# Editing an antibody against a cysteine-rich VLP domain

The target is a bacterial cysteine-rich VLP domain-containing protein, possibly just one domain of it. The site is a largely helical, tyrosine-rich surface that also takes in loops and the N-terminus.

Target sequence: MVPIKPEQIEQVNALVRSACANCQDGCCLLLDDGDSYPCVQLLSISGIYCNYFYYSVLPTDKMLYRSVIQNINYKERKTL

The binder is an antibody Fv, and its heavy and light chains start as: VH: QVQLQQSGPGLVKPSGTLSLTCAVSGASISDFGISSWVRQSPGRGLEWIGGIDNNGITYYSPSLKSRVTMSVDQPKNQFSLHLTSVTAADTAVYYCARLEYHSMYWGQGTLVTVSS VL: DIQLTQSPSSLSVSVGDRVTITCRASQAIHGRLAWYQQKPGKAPKLLLYAVDFLQSGVPSRFSGSGSGTDFTLTISSLQPEDFATYYCQHTGPTGFFGGGTKVEIK

Modelled complex:
């Protein structure tokens, strides 16, 4: 999980809806195996859980991306 | 510190299956990140093979997708590559890699030769 | 599929030179580009991610720029330890690499 501030949660969710090619009506096309599967990132209230979102979608919003990566301390991964 | 240790045979017969394992220490493969395999033919560039994330979602190179399988063994903290129906074109140095946020960790590489 | 074309394929340069390497994507990749350094017999080393973010421990003489389909790695003053092959990579869920640029001593 990538930590985010409470005020960043809605920005992340808005970016999922507007820019994630795999999100359709709150469901994830990558996880769809014939039955609809909810977007794990839209269900989140505390952080970024989707690797596709983090690596492929988030950088398309450079201001949000820079603000999120400022939350990451290079040493915190050892304590998470 | 995070370390990746590769294992697996360095010689595979044509039409056989290439199988490699990457053991991770200093971090959990269940943590946020992508575990991946990359190969490099001698004197050539890097070729991405595929990856598997901590949620079990796989991402395969389109050119290899029909022959490649990746898996995770969470109890052993290991991830593996299987490439079927190999030919001489699959001879390369194979690297495992793990991306955690923007920190990238690499195995030492394994030369796999496909030869009769 | 996204294809990455690096140029030049090789350079002959001297210590202290400014080095510029380009990477062109077959379609827009929205800042999902990383740069790696590789020395013979070693695994690649990440230099930059998201176009222009410098990886921890990488000297500030390395910088990145670009947008859309055209991206650049710059070494402002080449040092002896910088002779290596450099790769760009599309860092989406698929991790395609460019063909590499070999930087050699003149």
């Amino acid at each position: 999980m990538v930590p985010i501030k409470p005020e960043q949660i809605e920005q992340v969710n808005a970016l999922v809806r507007s820019a994630c090619a795999n999100c359709q009506d709150g469901c994830c096309l990558l996880l769809d195996d014939g039955d609809s599967y909810p977007c794990v990132q839209l269900l989140s209230i505390s952080g970024i859980y989707c690797n596709y979102f983090y690596y492929s979608v988030l950088p398309t919003d450079k201001m949000l991306y820079r603000s999120v990566i400022q939350n990451i301390n290079y040493k915190e991964r050892k304590t998470l | 510190q995070v370390q990746l240790q590769q294992s697996g045979p360095g010689l595979v017969k044509p039409s056989g299956t290439l199988s490699l394992t990457c053991a991770v220490s200093g971090a959990s493969i269940s943590d946020f990140g992508i575990s991946s395999w990359v190969r490099q033919s001698p004197g050539r560039g890097l070729e991405w093979i595929g990856g598997i994330d901590n949620n079990g979602i796989t991402y395969y190179s389109p050119s290899l997708k029909s022959r490649v399988t990746m898996s995770v063994d969470q109890p052993k903290n290991q991830f593996s590559l299987h490439l079927t129906s190999v030919t001489a074109a699959d001879t390369a140095v194979y690297y495992c890699a793990r991306l955690e946020y923007h920190s990238m960790y690499w195995g030492q590489g394994t030369l796999v030769t496909v030869s009769s | 599929d996204i294809q990455l074309t690096q140029s030049p394929s090789s350079l002959s340069v001297s210590v202290g030179d400014r080095v510029t390497i380009t990477c062109r994507a077959s379609q827009a990749i929205h800042g999902r580009l990383a740069w790696y350094q590789q020395k013979p017999g070693k695994a690649p080393k990440l230099l930059l991610y998201a176009v222009d973010f410098l990886q921890s421990g990488v000297p500030s003489r390395f910088s990145g720029s670009g947008s859309g389909t055209d991206f650049t790695l710059t070494i402002s003053s080449l040092q002896p330890e910088d002779f290596a092959t450099y790769y760009c990579q599309h860092t989406g869920p698929t991790g395609f690499f460019g063909g590499g640029t070999k930087v050699e001593i003149k």

Numbering runs sequentially along each chain rather than by an antibody scheme. All structures and binding outcomes here are computed, and none has been tested experimentally. Each candidate is made from, and compared with, the best design so far, called the reference.

## 1. Heavy Phe32 to Trp

Does changing heavy Phe32 to Trp compromise predicted binding? No, it matches the reference, which stays.

In CDR-H1, Phe32 nestles against target Met1, Val2, Tyr49, Cys50, Asn51, Tyr54 and Tyr55. Trp keeps most of that packing and hydrogen-bonds to the target Tyr49 backbone, while heavy Gly33 loses its bond to target Asn51. The larger ring seems an even trade.

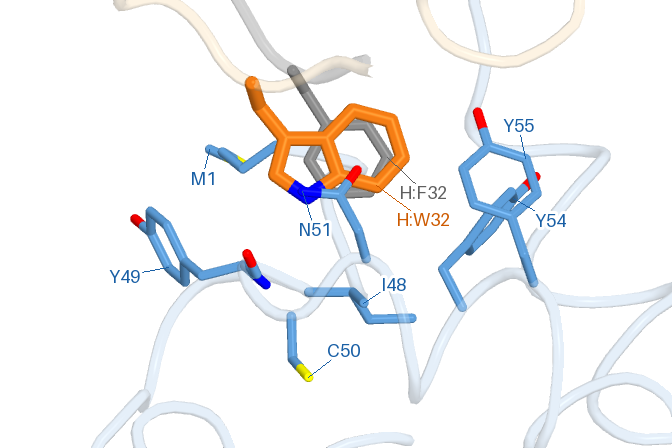
Heavy Phe32 (gray) to Trp (orange), with target residues in blue, including Met1, Tyr49, Asn51 and Tyr55. Each close-up shows one of several predicted models, with close polar atoms joined by dashes; some don't hold up in repeat predictions, and the text doesn't count them.

## 2. Heavy Phe32 to Leu

Is the antibody predicted to bind better with heavy Phe32 changed to Leu? No, far worse.

Leu is still hydrophobic, but this candidate has no reliable modeled pose. Since Trp is tolerated, the site probably needs a broad aromatic face here.

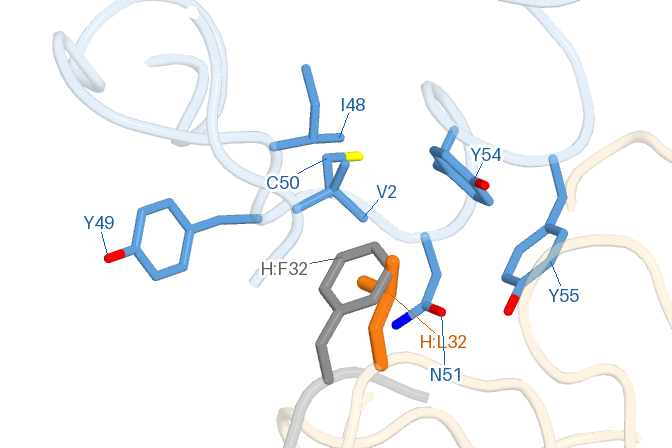
Heavy Phe32 to Leu, near target Val2, Tyr49, Tyr54 and Tyr55.

## 3. Heavy Phe32 to Glu, Ile34 to Lys, Asn55 to Tyr and Leu99 to Ile

Do these four edits leave the target bound more firmly in the model than the reference does? No, far less firmly.

In the reference, heavy Phe32, Ile34 and Leu99 all lean on target Tyr55, while heavy Asn55 grazes target Tyr49. The new contacts are uncertain. Putting charges in place of hydrophobic packing is a plausible cause, though no edit is isolated.

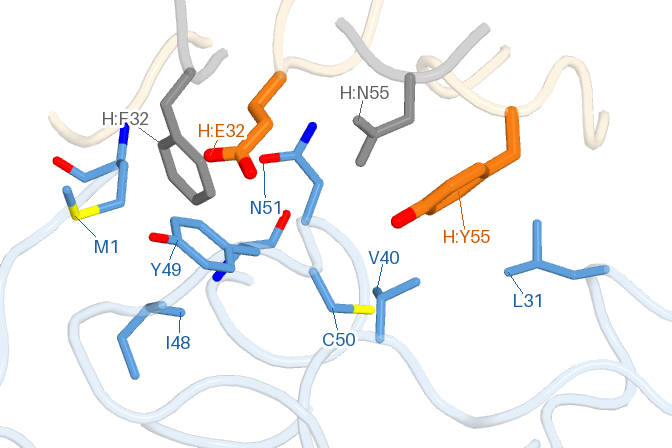
Heavy Phe32 to Glu and Asn55 to Tyr, near target Met1, Leu31, Tyr49 and Asn51.

## 4. Heavy Gly33 to Val

Is the heavy Gly33 to Val candidate expected to bind less well than the reference? Yes, less well.

The Gly33 backbone hydrogen-bonds to target Asn51, whereas Val only brushes it. Heavy Ile34 also loses its packing on that asparagine, and heavy Phe32 leaves target Cys50. New hydrogen bonds nearby do not compensate, suggesting that a side chain here disturbs how CDR-H1 sits.

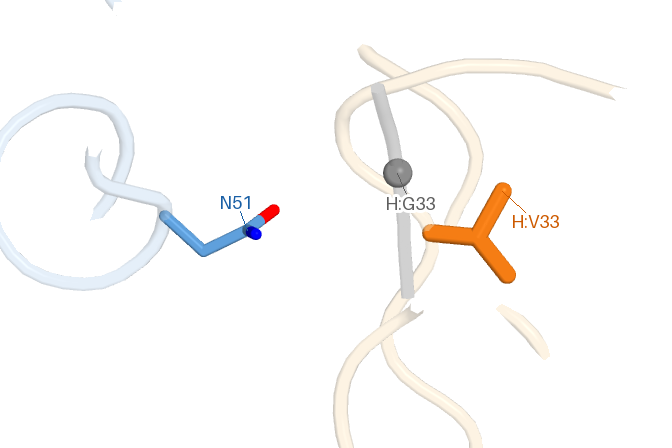
Heavy Gly33 to Val, beside target Asn51.

## 5. Heavy Glu100 to Asp

What's the likely effect of changing heavy Glu100 to Asp? No real change in predicted binding, so the reference stands.

Either side chain at this CDR-H3 position only skims target Tyr55. Shortening it while keeping the charge appears to matter little.

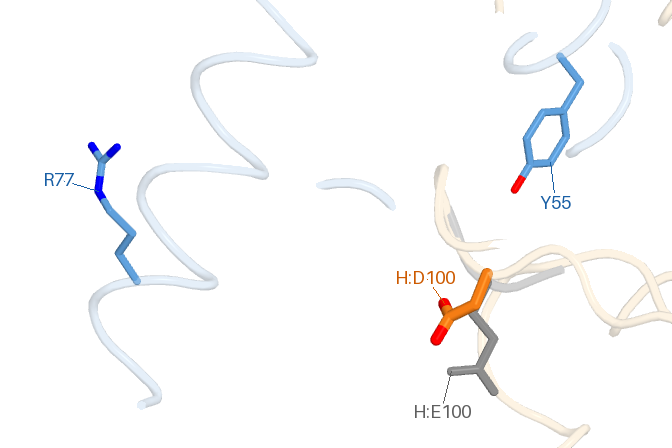
Heavy Glu100 to Asp, with target Tyr55 and Arg77.

## 6. Heavy Asp53 to Asn and Tyr59 to Met

Suppose you are deciding whether to order this double edit: should you expect better or worse binding than the reference? Worse; predicted binding drops.

In CDR-H2, Asp53 rests against target Asn51, and Tyr59 lightly touches target Leu30 and Tyr52. The edits remove a charge and a ring together, and without a dependable pose the contacts cannot tell us which matters.

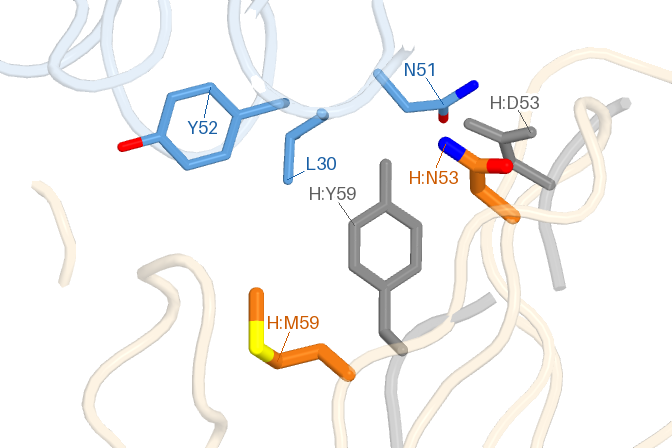
Heavy Asp53 to Asn and Tyr59 to Met, with target Leu30, Asn51 and Tyr52.

## 7. Heavy Phe32 to Leu, Leu99 to Ile, Glu100 to Met and Ser103 to Thr

Does this combination compromise predicted binding relative to the reference? Yes, severely.

Among the CDR-H3 residues replaced, only Leu99 packs against the target, at Tyr55. The candidate cannot be placed with confidence. Heavy Phe32 to Leu causes a large predicted loss alone, and the other edits fail to rescue it.

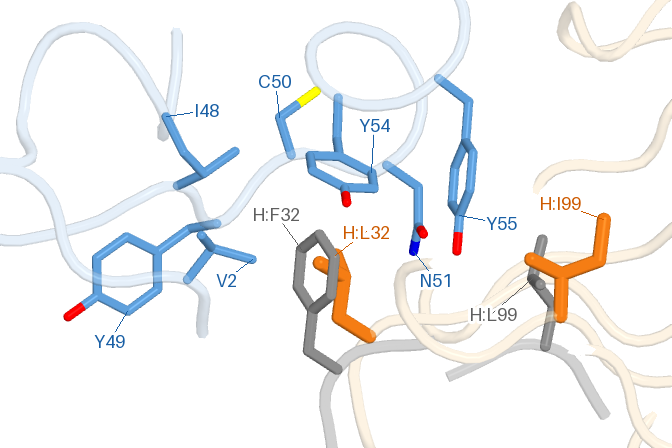
Heavy Phe32 to Leu and Leu99 to Ile, near target Val2, Asn51, Tyr54 and Tyr55.

## 8. Light Phe53 to Gly

Does the modeled antibody bind better with light Phe53 changed to Gly? No, worse.

This CDR-L2 ring lies across target Tyr65, Arg66 and Ile69, and Gly holds no lasting contact. Light Arg32 also loses its hydrogen bond to the target Ser56 backbone. Contacts gained elsewhere apparently cannot replace the ring's cover over this helical surface.

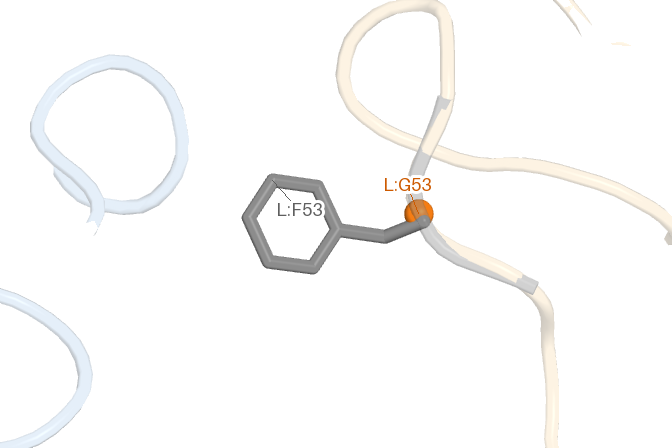
Light Phe53 to Gly, with the old binder overlaid on the new pose and no target residue near enough to draw.

## 9. Light His30 to Asn

Are you curious whether changing light His30 to Asn leaves the target bound more firmly? The prediction is no, about as firmly, and the reference is kept.

Both residues sit against target Thr60 from CDR-L1, so this contact does not seem to require a ring.

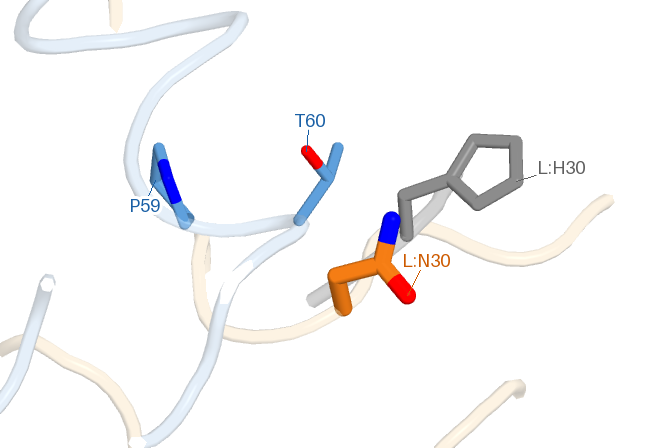
Light His30 to Asn, beside target Pro59 and Thr60.

## 10. Heavy Gly33 to Arg

Is the heavy Gly33 to Arg candidate predicted to bind less well than the reference? Yes, much less well.

A long, charged side chain arrives where the glycine backbone bonds to target Asn51, and no trustworthy pose results. As with Val, lack of room is a reasonable inference.

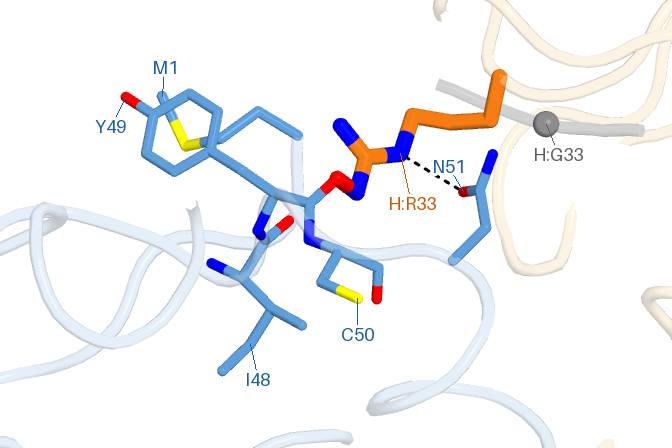
Heavy Gly33 to Arg, near target Met1, Tyr49, Cys50 and Asn51.

## 11. Heavy Ser103 to Lys and light Gly31 to Tyr

What's the likely effect of pairing heavy Ser103 to Lys with light Gly31 to Tyr? A predicted gain in binding, and both edits enter the reference.

In CDR-H3, Ser103 has no stable contact, but Lys reaches target Glu76 to form a salt bridge. In CDR-L1, Gly31 scarcely meets target Pro59, while Tyr packs against Pro59, Lys62 and Tyr65. Light Tyr49 also gains packing on target Ile69. Both edits engage underused surface, so either or both could supply the gain.

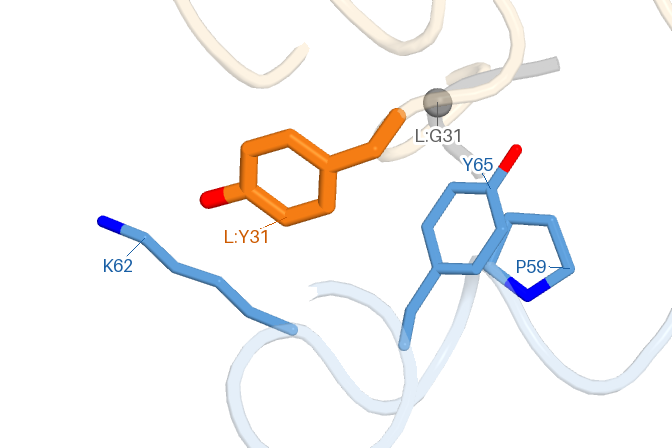
Light Gly31 to Tyr, with target Pro59, Lys62 and Tyr65.

## 12. Light Pro93 to Val

If you order the light Pro93 to Val candidate, should you expect it to bind better or worse than the reference? Better; predicted binding improves, and the edit is carried forward.

Val keeps this CDR-L3 position against target Tyr52 and adds a backbone hydrogen bond to target Ser56. Proline lacks an amide hydrogen and restricts the backbone, so replacing it plausibly permits that bond. The backbones of light Tyr31 and target Pro59 now bond as well.

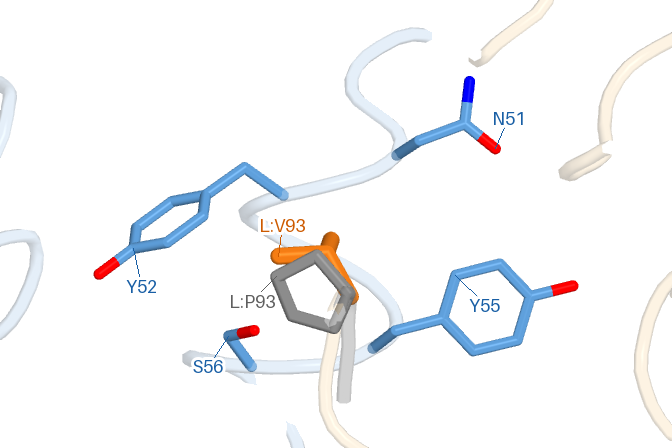
Light Pro93 to Val, with target Asn51, Tyr52, Tyr55 and Ser56.

## 13. Light Tyr49 to Arg

Does changing light Tyr49 to Arg compromise modeled binding? Yes, greatly.

Although it belongs to the framework, light Tyr49 packs against target Ile69 and hydrogen-bonds to target Asn73. Arg does neither, merely grazing target Tyr55 and Tyr65. The disturbance seems to spread to CDR-H3: heavy His102 trades target Tyr54 for Ile72 and Asn73, and heavy Tyr101 loses its bond to the target Met1 backbone.

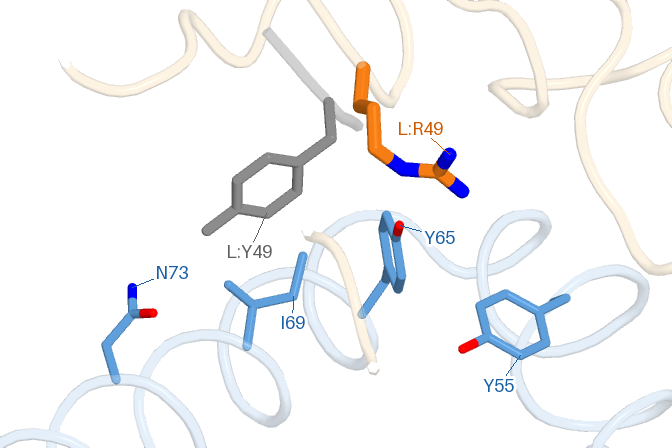
Light Tyr49 to Arg, with target Tyr55, Tyr65, Ile69 and Asn73.

## 14. Heavy Ile34 to Ala and Glu100 to Phe

Is binding expected to be better with heavy Ile34 to Ala and Glu100 to Phe? No, far worse.

Ala gives up the packing of Ile34 on target Tyr55, and Phe finds no steady partner where Glu100 skims the same tyrosine. Heavy His102 gains contact with target Ile69. The lost packing may explain the drop, but the bulky new ring could also contribute.

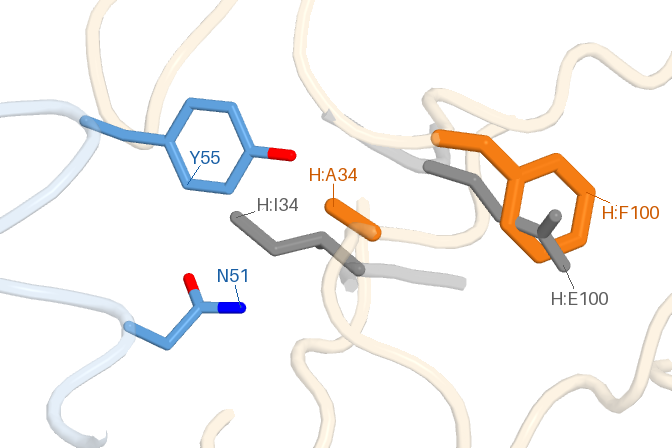
Heavy Ile34 to Ala and Glu100 to Phe, with target Asn51 and Tyr55.

## 15. Heavy Asn55 to Arg and Tyr59 to Pro, light Arg32 to Tyr and Thr91 to Tyr

Would you expect these four edits to leave the target bound more firmly than the reference does? The model says no, far less firmly.

Heavy Arg55 reaches target Leu31 and Val40, while heavy Pro59 loses the tyrosine's faint contacts. At light 32, Tyr moves the hydrogen bond from the target Ser56 backbone to that of Tyr54, and both new tyrosines pack against target Tyr55. Meanwhile, heavy Phe32 loses packing on target Cys50, and heavy His102 on target Tyr54 and Tyr65. Crowding or strain from proline might outweigh the new contacts, but the cause is unresolved.

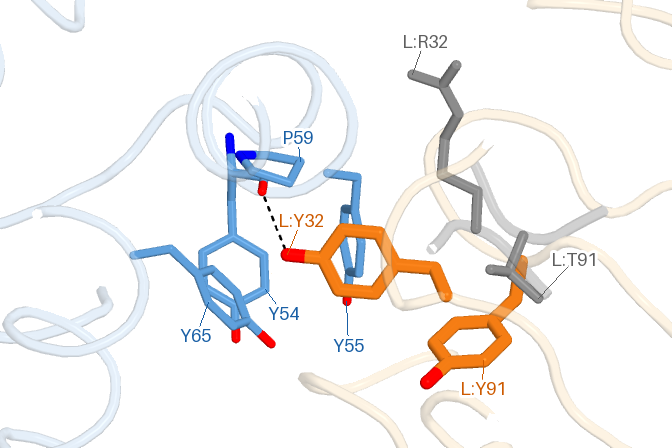
Light Arg32 to Tyr and Thr91 to Tyr, with the old binder overlaid on the new pose beside target Tyr54, Tyr55, Pro59 and Tyr65.

## 16. Heavy Asp53 to Glu, Leu99 to Arg and Met104 to Thr, light Thr94 to Glu

Does the candidate with these four edits bind less well than the reference? No, it is predicted to bind better, and it becomes the reference.

Heavy Glu53 keeps the packing on target Asn51 and adds a hydrogen bond to it, perhaps through its longer reach, as heavy Asn54 loses its own. Heavy Arg99 rests on target Tyr55 as Leu does and also bonds to it through the backbone. Heavy 104 and light 94 make no stable contact before or after.

Elsewhere, heavy Phe32 gains target Ile48, heavy Tyr101 gains target Tyr54, and heavy His102 leaves that tyrosine for target Ile72. No single edit can take the credit.

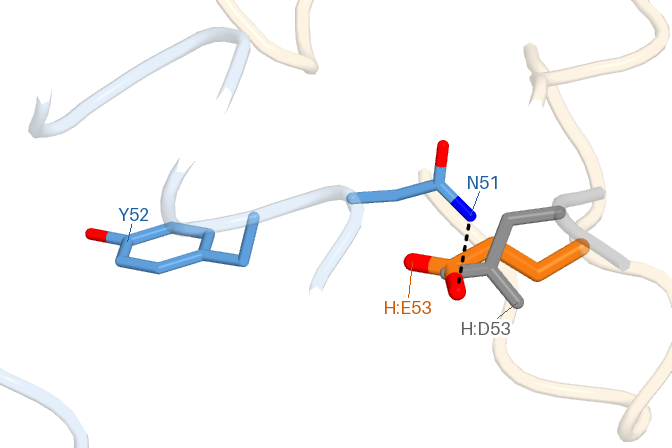
Heavy Asp53 to Glu, with target Asn51 and Tyr52.

## 17. Heavy Gly33 to Leu

What's the likely effect of changing heavy Gly33 to Leu? A loss in predicted binding, so Gly stays.

The backbone bond to target Asn51 gives way to glancing contact with Asn51 and Tyr55. Heavy Ile34 slips off that asparagine, and heavy Tyr101 loses its bond to target Met1, although heavy Tyr59 gains target Leu30. Like Val and Arg, Leu seems not to fit this spot.

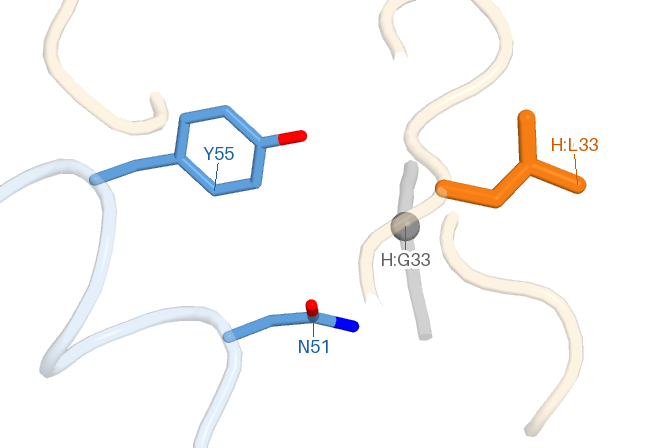
Heavy Gly33 to Leu, with target Asn51 and Tyr55.

## What this target wants

The best design is candidate 16, which is predicted to bind far better than the start and has a confidently modeled interface. It carries heavy Asp53 to Glu, Leu99 to Arg, Ser103 to Lys and Met104 to Thr, with light Gly31 to Tyr, Pro93 to Val and Thr94 to Glu.

Final sequence: VH: QVQLQQSGPGLVKPSGTLSLTCAVSGASISDFGISSWVRQSPGRGLEWIGGIENNGITYYSPSLKSRVTMSVDQPKNQFSLHLTSVTAADTAVYYCARREYHKTYWGQGTLVTVSS VL: DIQLTQSPSSLSVSVGDRVTITCRASQAIHYRLAWYQQKPGKAPKLLLYAVDFLQSGVPSRFSGSGSGTDFTLTISSLQPEDFATYYCQHTGVEGFFGGGTKVEIK

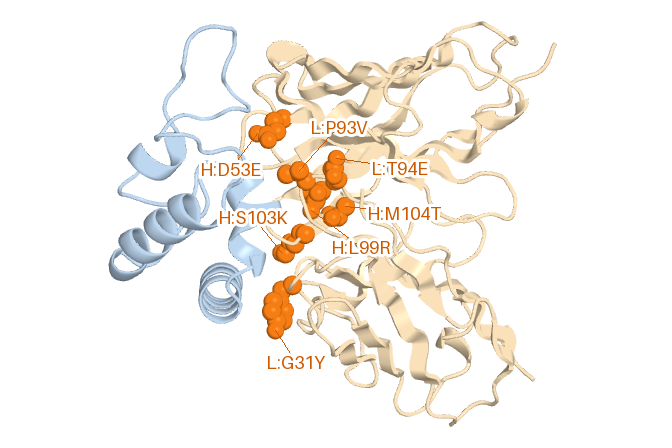
The whole final complex, with the target pale blue, the binder pale orange and side chains that differ from the start as orange spheres.

Around target Asn51, Tyr54 and Tyr55, the predictions favor an aromatic ring at heavy 32 and glycine at heavy 33. Heavy Ile34 and Tyr101 add packing there, as do Glu53 and Arg99, which are supported only as part of a group of edits.

Along the helical surface from target Pro59 to Glu76, they favor keeping the rings of light Tyr49 and Phe53, and adding light Tyr31 together with a positive charge at heavy 103. Near target Ser56, they prefer Val to Pro at light 93, probably for its available backbone.

Heavy Glu100 to Asp and light His30 to Asn look neutral. The predictions argue against Leu at heavy 32, bulk at heavy 33, stripping the rings from light 49 or 53, and adding contacts on the assumption that more must be better.